# Sequence changes in a minibinder against UPF0102 protein DEP77_04100

The target was the UPF0102 protein DEP77_04100 from Bacteroidota.

Target sequence: MSKSNSKSETGKFGEDEAALFLVNKGYEILHRNWRCGKDELDIVALHDEILVVVEVKTRTGTAFGMPWESVDDRKQQAIERAALTYLEAFAIDRDLRFDIVSIIVSPDKDVWIDHIENAFVP

Starting binder sequence: MRVVVDPFDEETGTWTLTATPDGNEITVIRIYPSRNGLDDPERLAEAKRKGKERIKELAKEYFGVDVELP

The predicted pose of the binder on its target:
Amino acid sequence: MSKSNSKSETGKFGEDEAALFLVNKGYEILHRNWRCGKDELDIVALHDEILVVVEVKTRTGTAFGMPWESVDDRKQQAIERAALTYLEAFAIDRDLRFDIVSIIVSPDKDVWIDHIENAFVP
Amino acid sequence: MRVVVDPFDEETGTWTLTATPDGNEITVIRIYPSRNGLDDPERLAEAKRKGKERIKELAKEYFGVDVELP
Repeated sequence: MSKSNSKSETGKFGEDEAALFLVNKGYEILHRNWRCGKDELDIVALHDEILVVVEVKTRTGTAFGMPWESVDDRKQQAIERAALTYLEAFAIDRDLRFDIVSIIVSPDKDVWIDHIENAFVP
Repeated sequence: MRVVVDPFDEETGTWTLTATPDGNEITVIRIYPSRNGLDDPERLAEAKRKGKERIKELAKEYFGVDVELP
């Protein structure tokens, strides 16, 4: 018997949903949860010969609005640093794009996805 | 900054917003509702209404603009 623990299950569920969503759109996932010092890249993928770094945000709730959905400047800079390190570590010569995928799980278990392509430009 | 919201796509249940700051970088926001029950007109109408509210909030959060949608 395999019991599903609920520790960070919402975050893991969201990342799994984002990865599946991206694969269904023709993205090739290279890494998930790739660590670079204190920083982490949620998903690194290839699409149309571009290296796409995807930040995944997961929510549950009934309220409308997303006052906390933005990725602030410090987070953007951390993601950019980690992405540049990734390119160097794997000797990848491709353009970078930074996306956000927001996974919203409503109380009736419907899943909504917001995909923001080129969400920030460092 | 130019922000354009496409008409709601009733076939896919999606809203699409395209933002072109100064005509160079293009950001695309697409909102995908749950695919469950979208062939039901009431569920499609609800997806359209909720998606409109979400895309207005995203436009405000990411671009600082208030968009008007039909």

All structures, and the effect of each change on binding, were computed rather than measured.

## Ile26Pro, Ile31Val, Asn36Arg and Lys50Ile

Changing the starting binder by Ile26Pro, Ile31Val, Asn36Arg and Lys50Ile was predicted to strengthen binding. Loop residue Asn36 had no lasting partner, whereas Arg36 formed salt bridges with target Asp108 and Asp110. Val31 in the binder's third strand and Ile50 in its helix lay against target Trp112, like their predecessors. Pro26 kept a backbone hydrogen bond to target Asn118, although binder Glu25 lost its hold on target Asn118 and Val121.

Charge pairing and a more hydrophobic neighbor for the tryptophan may both have helped, but no change was tested alone. The variant became the current lead.

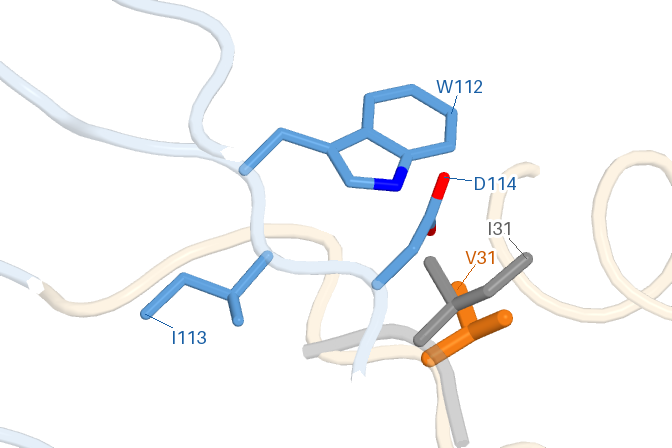
Binder Ile31Val beside target Trp112, Ile113 and Asp114, with the old side chain gray, the new one orange and target residues blue. Here and below, any dashes link polar atoms that lie close in one sampled model; a bond that most other predictions lack is treated as absent in the text.

## Asn24Gly, Ser34Thr and Gly37Lys

With Asn24Gly, Ser34Thr and Gly37Lys, the modelled interaction got stronger. Thr34 preserved the serine's hydroxyl group and its hydrogen bond to target Asp110, though not its packing there. Binder positions 24 and 37 made no persistent contact before or after, so the contacts did not explain the gain. All three loop changes were carried forward.

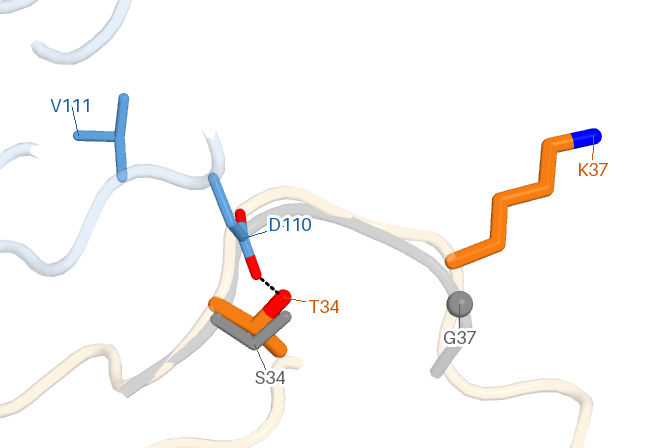
Binder Ser34Thr and Gly37Lys with target Asp110 and Val111.

## Pro26Gln, Ile29Lys and Tyr62Ser

The Pro26Gln, Ile29Lys and Tyr62Ser variant was predicted to bind far worse than the current lead and was dropped. The binder shifted, and its residues 26 and 27 lost their hydrogen bonds to target Asn118. Ile29 had rested on target Ile116, but Lys29 only grazed target His115 and Glu117. Ser62 reproduced neither the tyrosine's packing against target Trp68 nor its hydrogen bond to the target Ala119 backbone. Losing nonpolar surface from both strand and helix was a plausible cause.

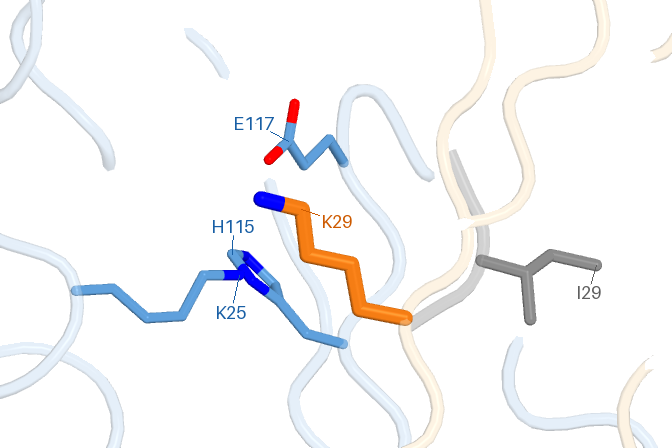
Binder Ile29Lys with target Lys25, His115 and Glu117, the old binder superimposed on the new pose.

## Gly13Lys, Trp15Ile and Asp40Ser

A variant carrying Gly13Lys, Trp15Ile and Asp40Ser outperformed the current lead in silico and replaced it. None of these positions consistently touched the target, so any effect was presumably indirect. Binder Pro33 gained a backbone hydrogen bond to target Trp112, and binder Glu61 settled against target Glu69, bonding to its backbone. Meanwhile, binder Val31 and Arg54 eased away from target Trp112, as did binder Leu58 from target Trp68.

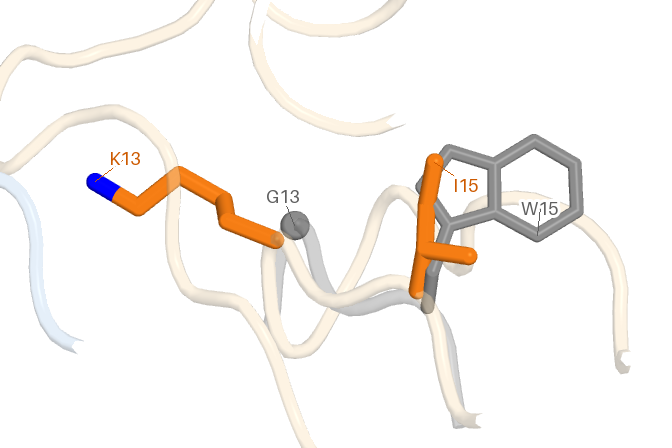
Binder Gly13Lys and Trp15Ile, with no target residue near enough to draw.

## Val28Ile, Arg30Leu, Val31Ala and Tyr62Asp

Together, Val28Ile, Arg30Leu, Val31Ala and Tyr62Asp were predicted to weaken binding greatly and were not kept. No reliable complex emerged. In the current lead, Val28 and Arg30 paired through their backbones with target Glu117 and His115, while Tyr62 lay against target Ser70 and Ile116. A short, charged aspartate would probably suit that isoleucine poorly, although the strand changes could also have contributed.

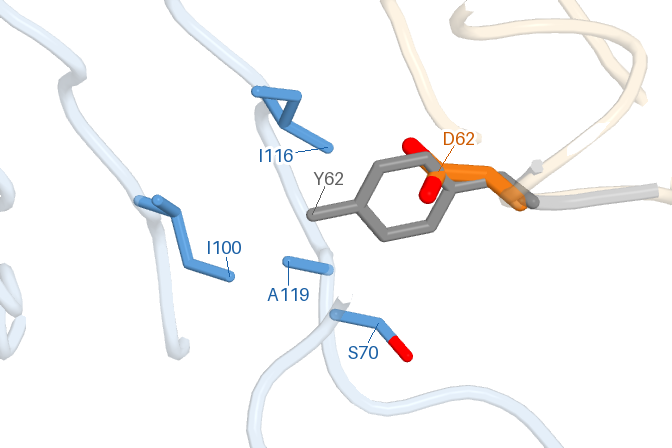
Binder Tyr62Asp with target Ser70, Ile100, Ile116 and Ala119, the variant superimposed on the earlier design's pose.

## Glu25Pro, Arg35Pro, Arg49Ala and Lys56Arg

After Glu25Pro, Arg35Pro, Arg49Ala and Lys56Arg, the modelled interaction got much weaker, and the current lead stood. Arg35 had formed a salt bridge with target Glu17, bonded through its backbone to target Asp110 and leaned on target Val111. Pro35 did none of this, and binder residues 33, 34 and 36 also lost polar contacts. The other changed positions had little or no contact, suggesting that proline, uncharged and conformationally restricted, disturbed the loop around position 35.

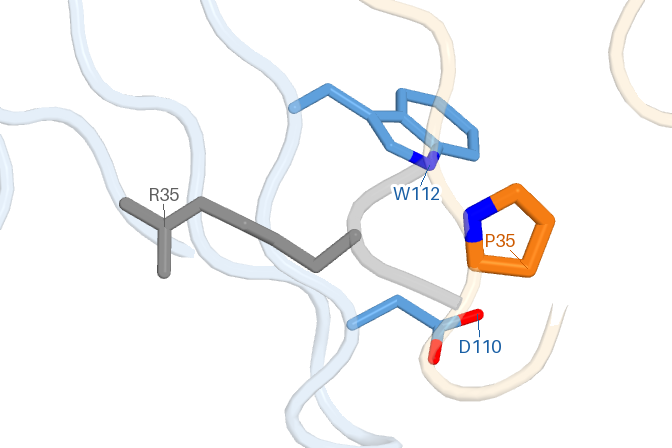
Binder Arg35Pro with target Asp110 and Trp112, the old binder superimposed on the new pose.

## Arg54Gln, Glu61Asp and Tyr62Phe

The combination of Arg54Gln, Glu61Asp and Tyr62Phe underperformed severely in silico and was discarded. The binder could not be placed with confidence. Glutamine lacked the charge that had paired Arg54 with target Asp114, and aspartate may have been too short to reach the backbone of target Glu69 and Ser70 as Glu61 had. Phenylalanine removed only a hydroxyl group, whose importance could not be separated from these other helix changes.

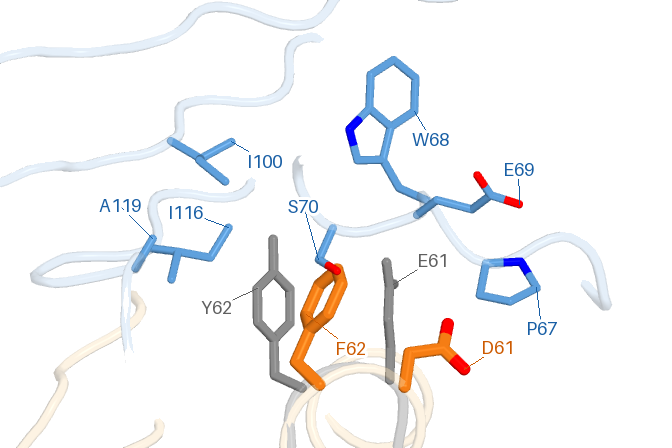
Binder Tyr62Phe and Glu61Asp with target Trp68, Glu69, Ser70 and Ile116, the variant superimposed on the earlier design's pose.

## Tyr32Trp, Pro33Trp and Glu57Asn

Introducing Tyr32Trp, Pro33Trp and Glu57Asn was predicted to weaken binding sharply, so the current lead was retained. Trp32 still lay against target Phe21 and Ile113 but lacked the tyrosine's hydrogen bond to target Lys25. Trp33 pressed against target Asp110 and Trp112 while losing the backbone hydrogen bond to the latter, and binder position 57 stayed peripheral. Despite gains that included a salt bridge from binder Arg43 to target Asp110, binder residues 34 to 36 lost hydrogen bonds. The added bulk may have displaced the loop.

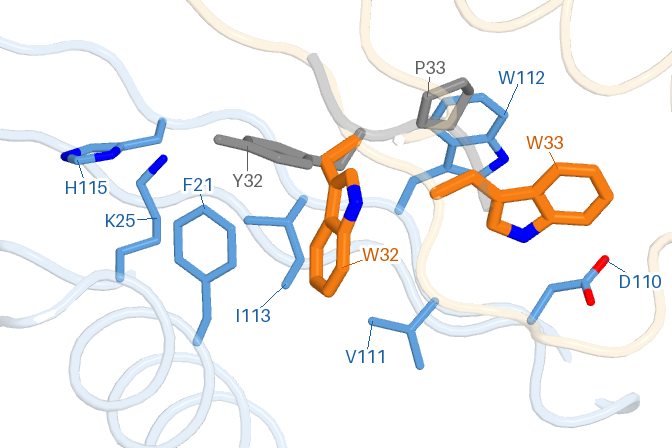
Binder Tyr32Trp and Pro33Trp with target Phe21, Lys25, Asp110, Trp112 and Ile113.

## Tyr32Arg, Pro33Ile and Glu61Lys

The variant with Tyr32Arg, Pro33Ile and Glu61Lys was predicted to bind much worse and was set aside. Its placement was too uncertain to show new contacts. Arginine probably substituted poorly for the aromatic ring beside target Phe21 and Ile113, and lysine could not accept hydrogen bonds from the target backbone as glutamate could.

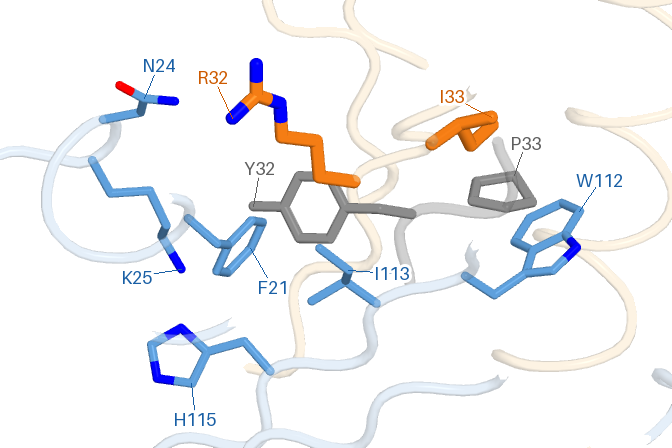
Binder Tyr32Arg and Pro33Ile with target Phe21, Lys25, Trp112 and Ile113.

## Pro33Leu, Thr34Ser and Arg35Pro

Pro33Leu, Thr34Ser and Arg35Pro made the modelled interaction far weaker and were not adopted. Leu33 touched target Trp112 without the former hydrogen bond, and Ser34 bonded to the backbone of target Val111 instead of to target Asp110. Pro35 had no stable partner, and binder Arg36 lost its bond to the target Asp108 backbone. Both variants containing Pro35 thus lost loop contacts, although neither isolated that change.

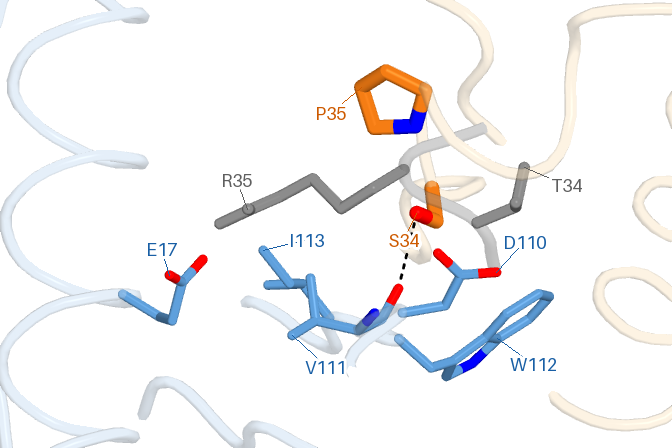
Binder Thr34Ser and Arg35Pro with target Glu17, Asp110, Val111 and Trp112.

## Val28Ile, Arg30Met and Glu57Met

With Val28Ile, Arg30Met and Glu57Met, predicted binding was essentially unchanged, and the current lead stayed. Ile28 and Met30 maintained backbone pairing with target Glu117 and His115, while Met57 only brushed the target. Met30 gave up the arginine's salt bridge to target Glu117, but packed against the target strand and removed a positive charge near target Lys25. These effects may have offset one another.

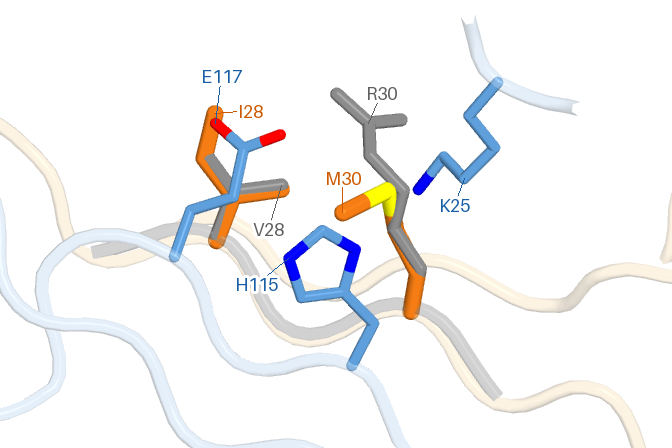
Binder Arg30Met and Val28Ile with target Lys25, His115 and Glu117.

## Arg30Leu, Arg54Lys, Glu61Asp and Phe63His

Combining Arg30Leu, Arg54Lys, Glu61Asp and Phe63His gave a variant that greatly underperformed in silico and was rejected. Without a dependable model of the complex, the cause remained open. Lys54 and Asp61 conserved charge but altered reach and geometry, which may have mattered for contacts with target Asp114, Glu69 and Ser70. Binder Phe63 had made no lasting target contact.

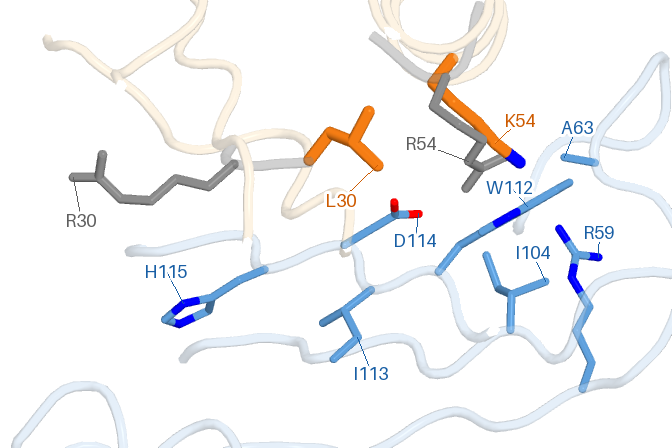
Binder Arg54Lys and Arg30Leu with target Arg59, Asp114 and His115, the variant superimposed on the earlier design's pose.

## Glu25Leu, Arg35Asn, Arg36Glu and Glu61Asp

Glu25Leu, Arg35Asn, Arg36Glu and Glu61Asp were predicted to weaken binding and were not carried forward. Asn35 bonded through its backbone to target Asp110 and Val111 but lost the salt bridge to target Glu17. Glu36 put a probably repulsive negative charge beside target Asp110, while Leu25 remained marginal. Asp61 engaged target Met66 and Trp68 rather than target Glu69 and Ser70, and binder Tyr62 left target Ile116. The decline was milder than in the other Asp61 variants, suggesting that their accompanying changes mattered.

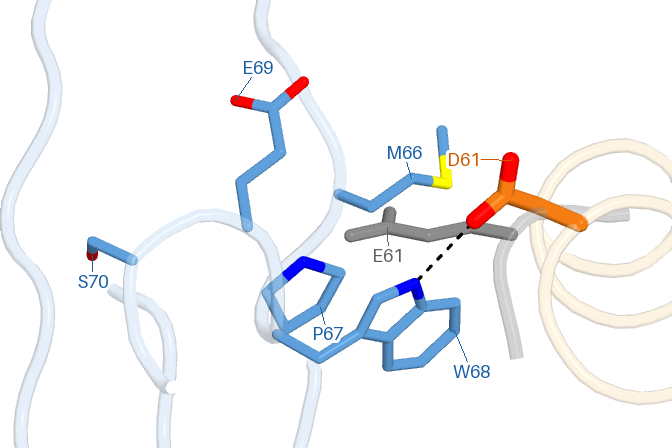
Binder Glu61Asp with target Met66, Trp68, Glu69 and Ser70.

## Glu25Lys, Pro26Arg and Arg36Gln

The binder bearing Glu25Lys, Pro26Arg and Arg36Gln was predicted to bind far worse and was dropped. Its positions 25 and 26 met target Asn118 much as before. Neutral Gln36 stayed against target Asp110 but lost the salt bridge and hydrogen bond to target Asp108, consistent with a preference for positive charge there. Binder Glu61 also disengaged from target Glu69 and Ser70.

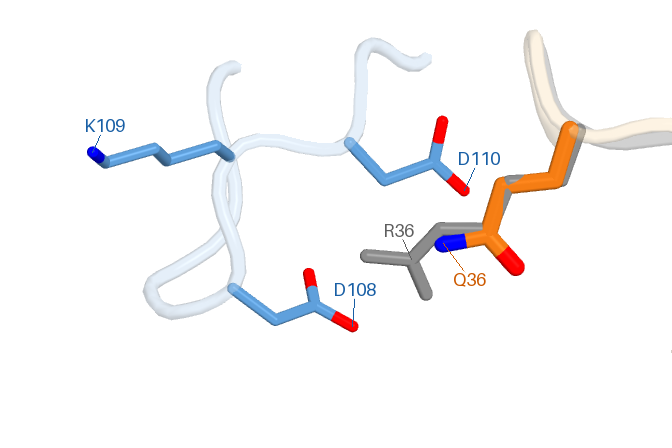
Binder Arg36Gln with target Asp108, Lys109 and Asp110.

## Arg30Lys, Val31Lys, Ile50Met and Glu57Tyr

Following Arg30Lys, Val31Lys, Ile50Met and Glu57Tyr, the modelled interaction became much weaker, leaving the current lead in place. No trustworthy arrangement was obtained. Ile50 had rested on target Trp112, and Val31 had lightly touched target Ile113 and Asp114. A charged Lys31 or a more flexible Met50 might have unsettled this region, but the contacts could not establish a cause.

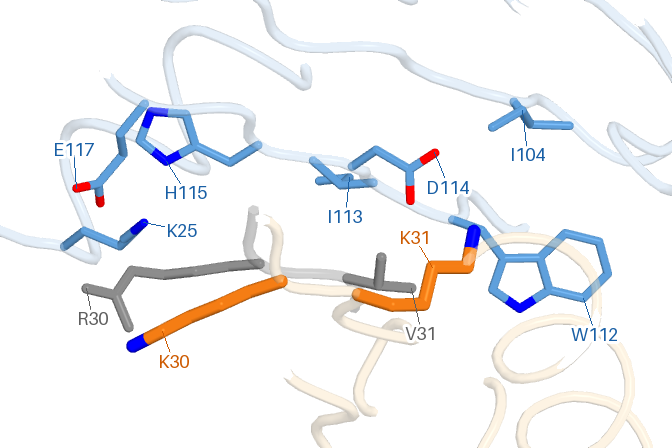
Binder Arg30Lys and Val31Lys with target Trp112, Asp114, His115 and Glu117.

## Glu25Asn, Ile29Ala and Phe63His

The Glu25Asn, Ile29Ala and Phe63His variant underperformed by a wide margin in silico and was not kept. Ala29 scarcely reached target Ile116, and binder Glu61 lost its bonds to the backbone of target Glu69 and Ser70. Binder Leu58 and Tyr62 gained contact with target Trp68, while binder positions 25 and 63 still had little or no contact. As with Lys29, lost hydrophobic packing was a plausible contributor.

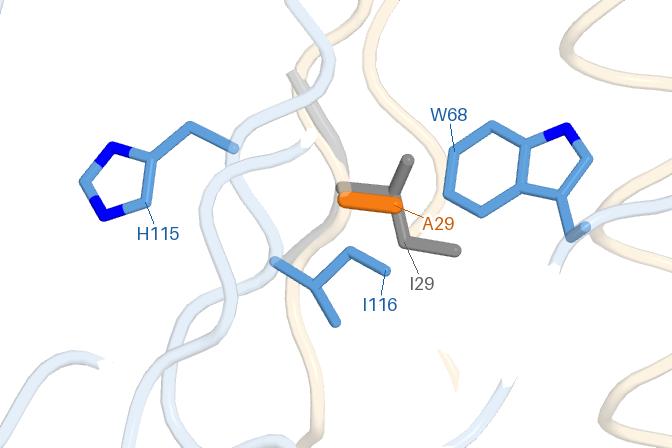
Binder Ile29Ala with target Trp68, His115 and Ile116.

## The resulting design

The best design overall was the fourth variant, which accumulated Gly13Lys, Trp15Ile, Asn24Gly, Ile26Pro, Ile31Val, Ser34Thr, Asn36Arg, Gly37Lys, Asp40Ser and Lys50Ile. It was predicted to bind far better than the starting binder, with a confidently modelled interface.

Final binder sequence: MRVVVDPFDEETKTITLTATPDGGEPTVIRVYPTRRKLDSPERLAEAKRIGKERIKELAKEYFGVDVELP

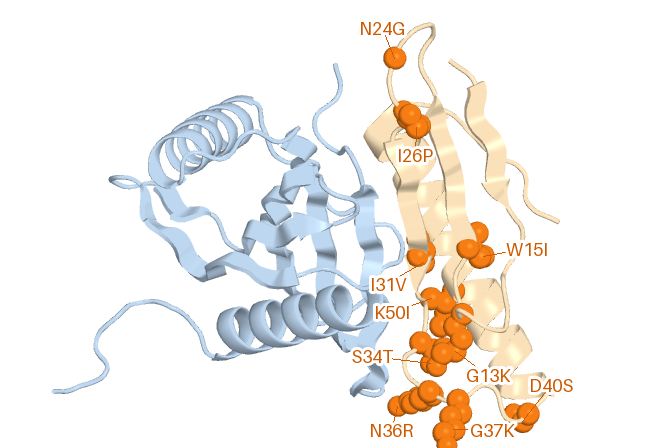
The whole final complex, with the target pale blue, the binder pale orange and side chains that differ from the start as orange spheres.

## What the predictions favored

The predictions favored a binder strand whose residues 28, 30 and 32 paired through their backbones with target Glu117, His115 and Ile113. Its preferred side chains were a sizeable hydrophobic Ile29 against target Ile116 and an aromatic, hydrogen-bonding Tyr32 beside target Phe21, Ile113 and Lys25. Binder Ile28 and Met30 were tolerated together.

In the following loop, the models favored Pro33, a small hydroxyl-bearing Thr34, and arginines at 35 and 36 facing target Glu17, Asp108 and Asp110. On the helix, they favored nonpolar Ile50 against target Trp112, positive Arg54 paired with target Asp114, Glu61 reaching the backbone of target Glu69 and Ser70, and Tyr62 against target Ile116.

Choices to avoid in the binder, according to the predictions, included alanine or lysine at 29, replacing Tyr32, larger residues at 33, proline at 35, loss of positive charge at 36, and even conservative replacements at 54, 61 and 62. Because every variant combined several changes, these preferences for individual positions remained inferences.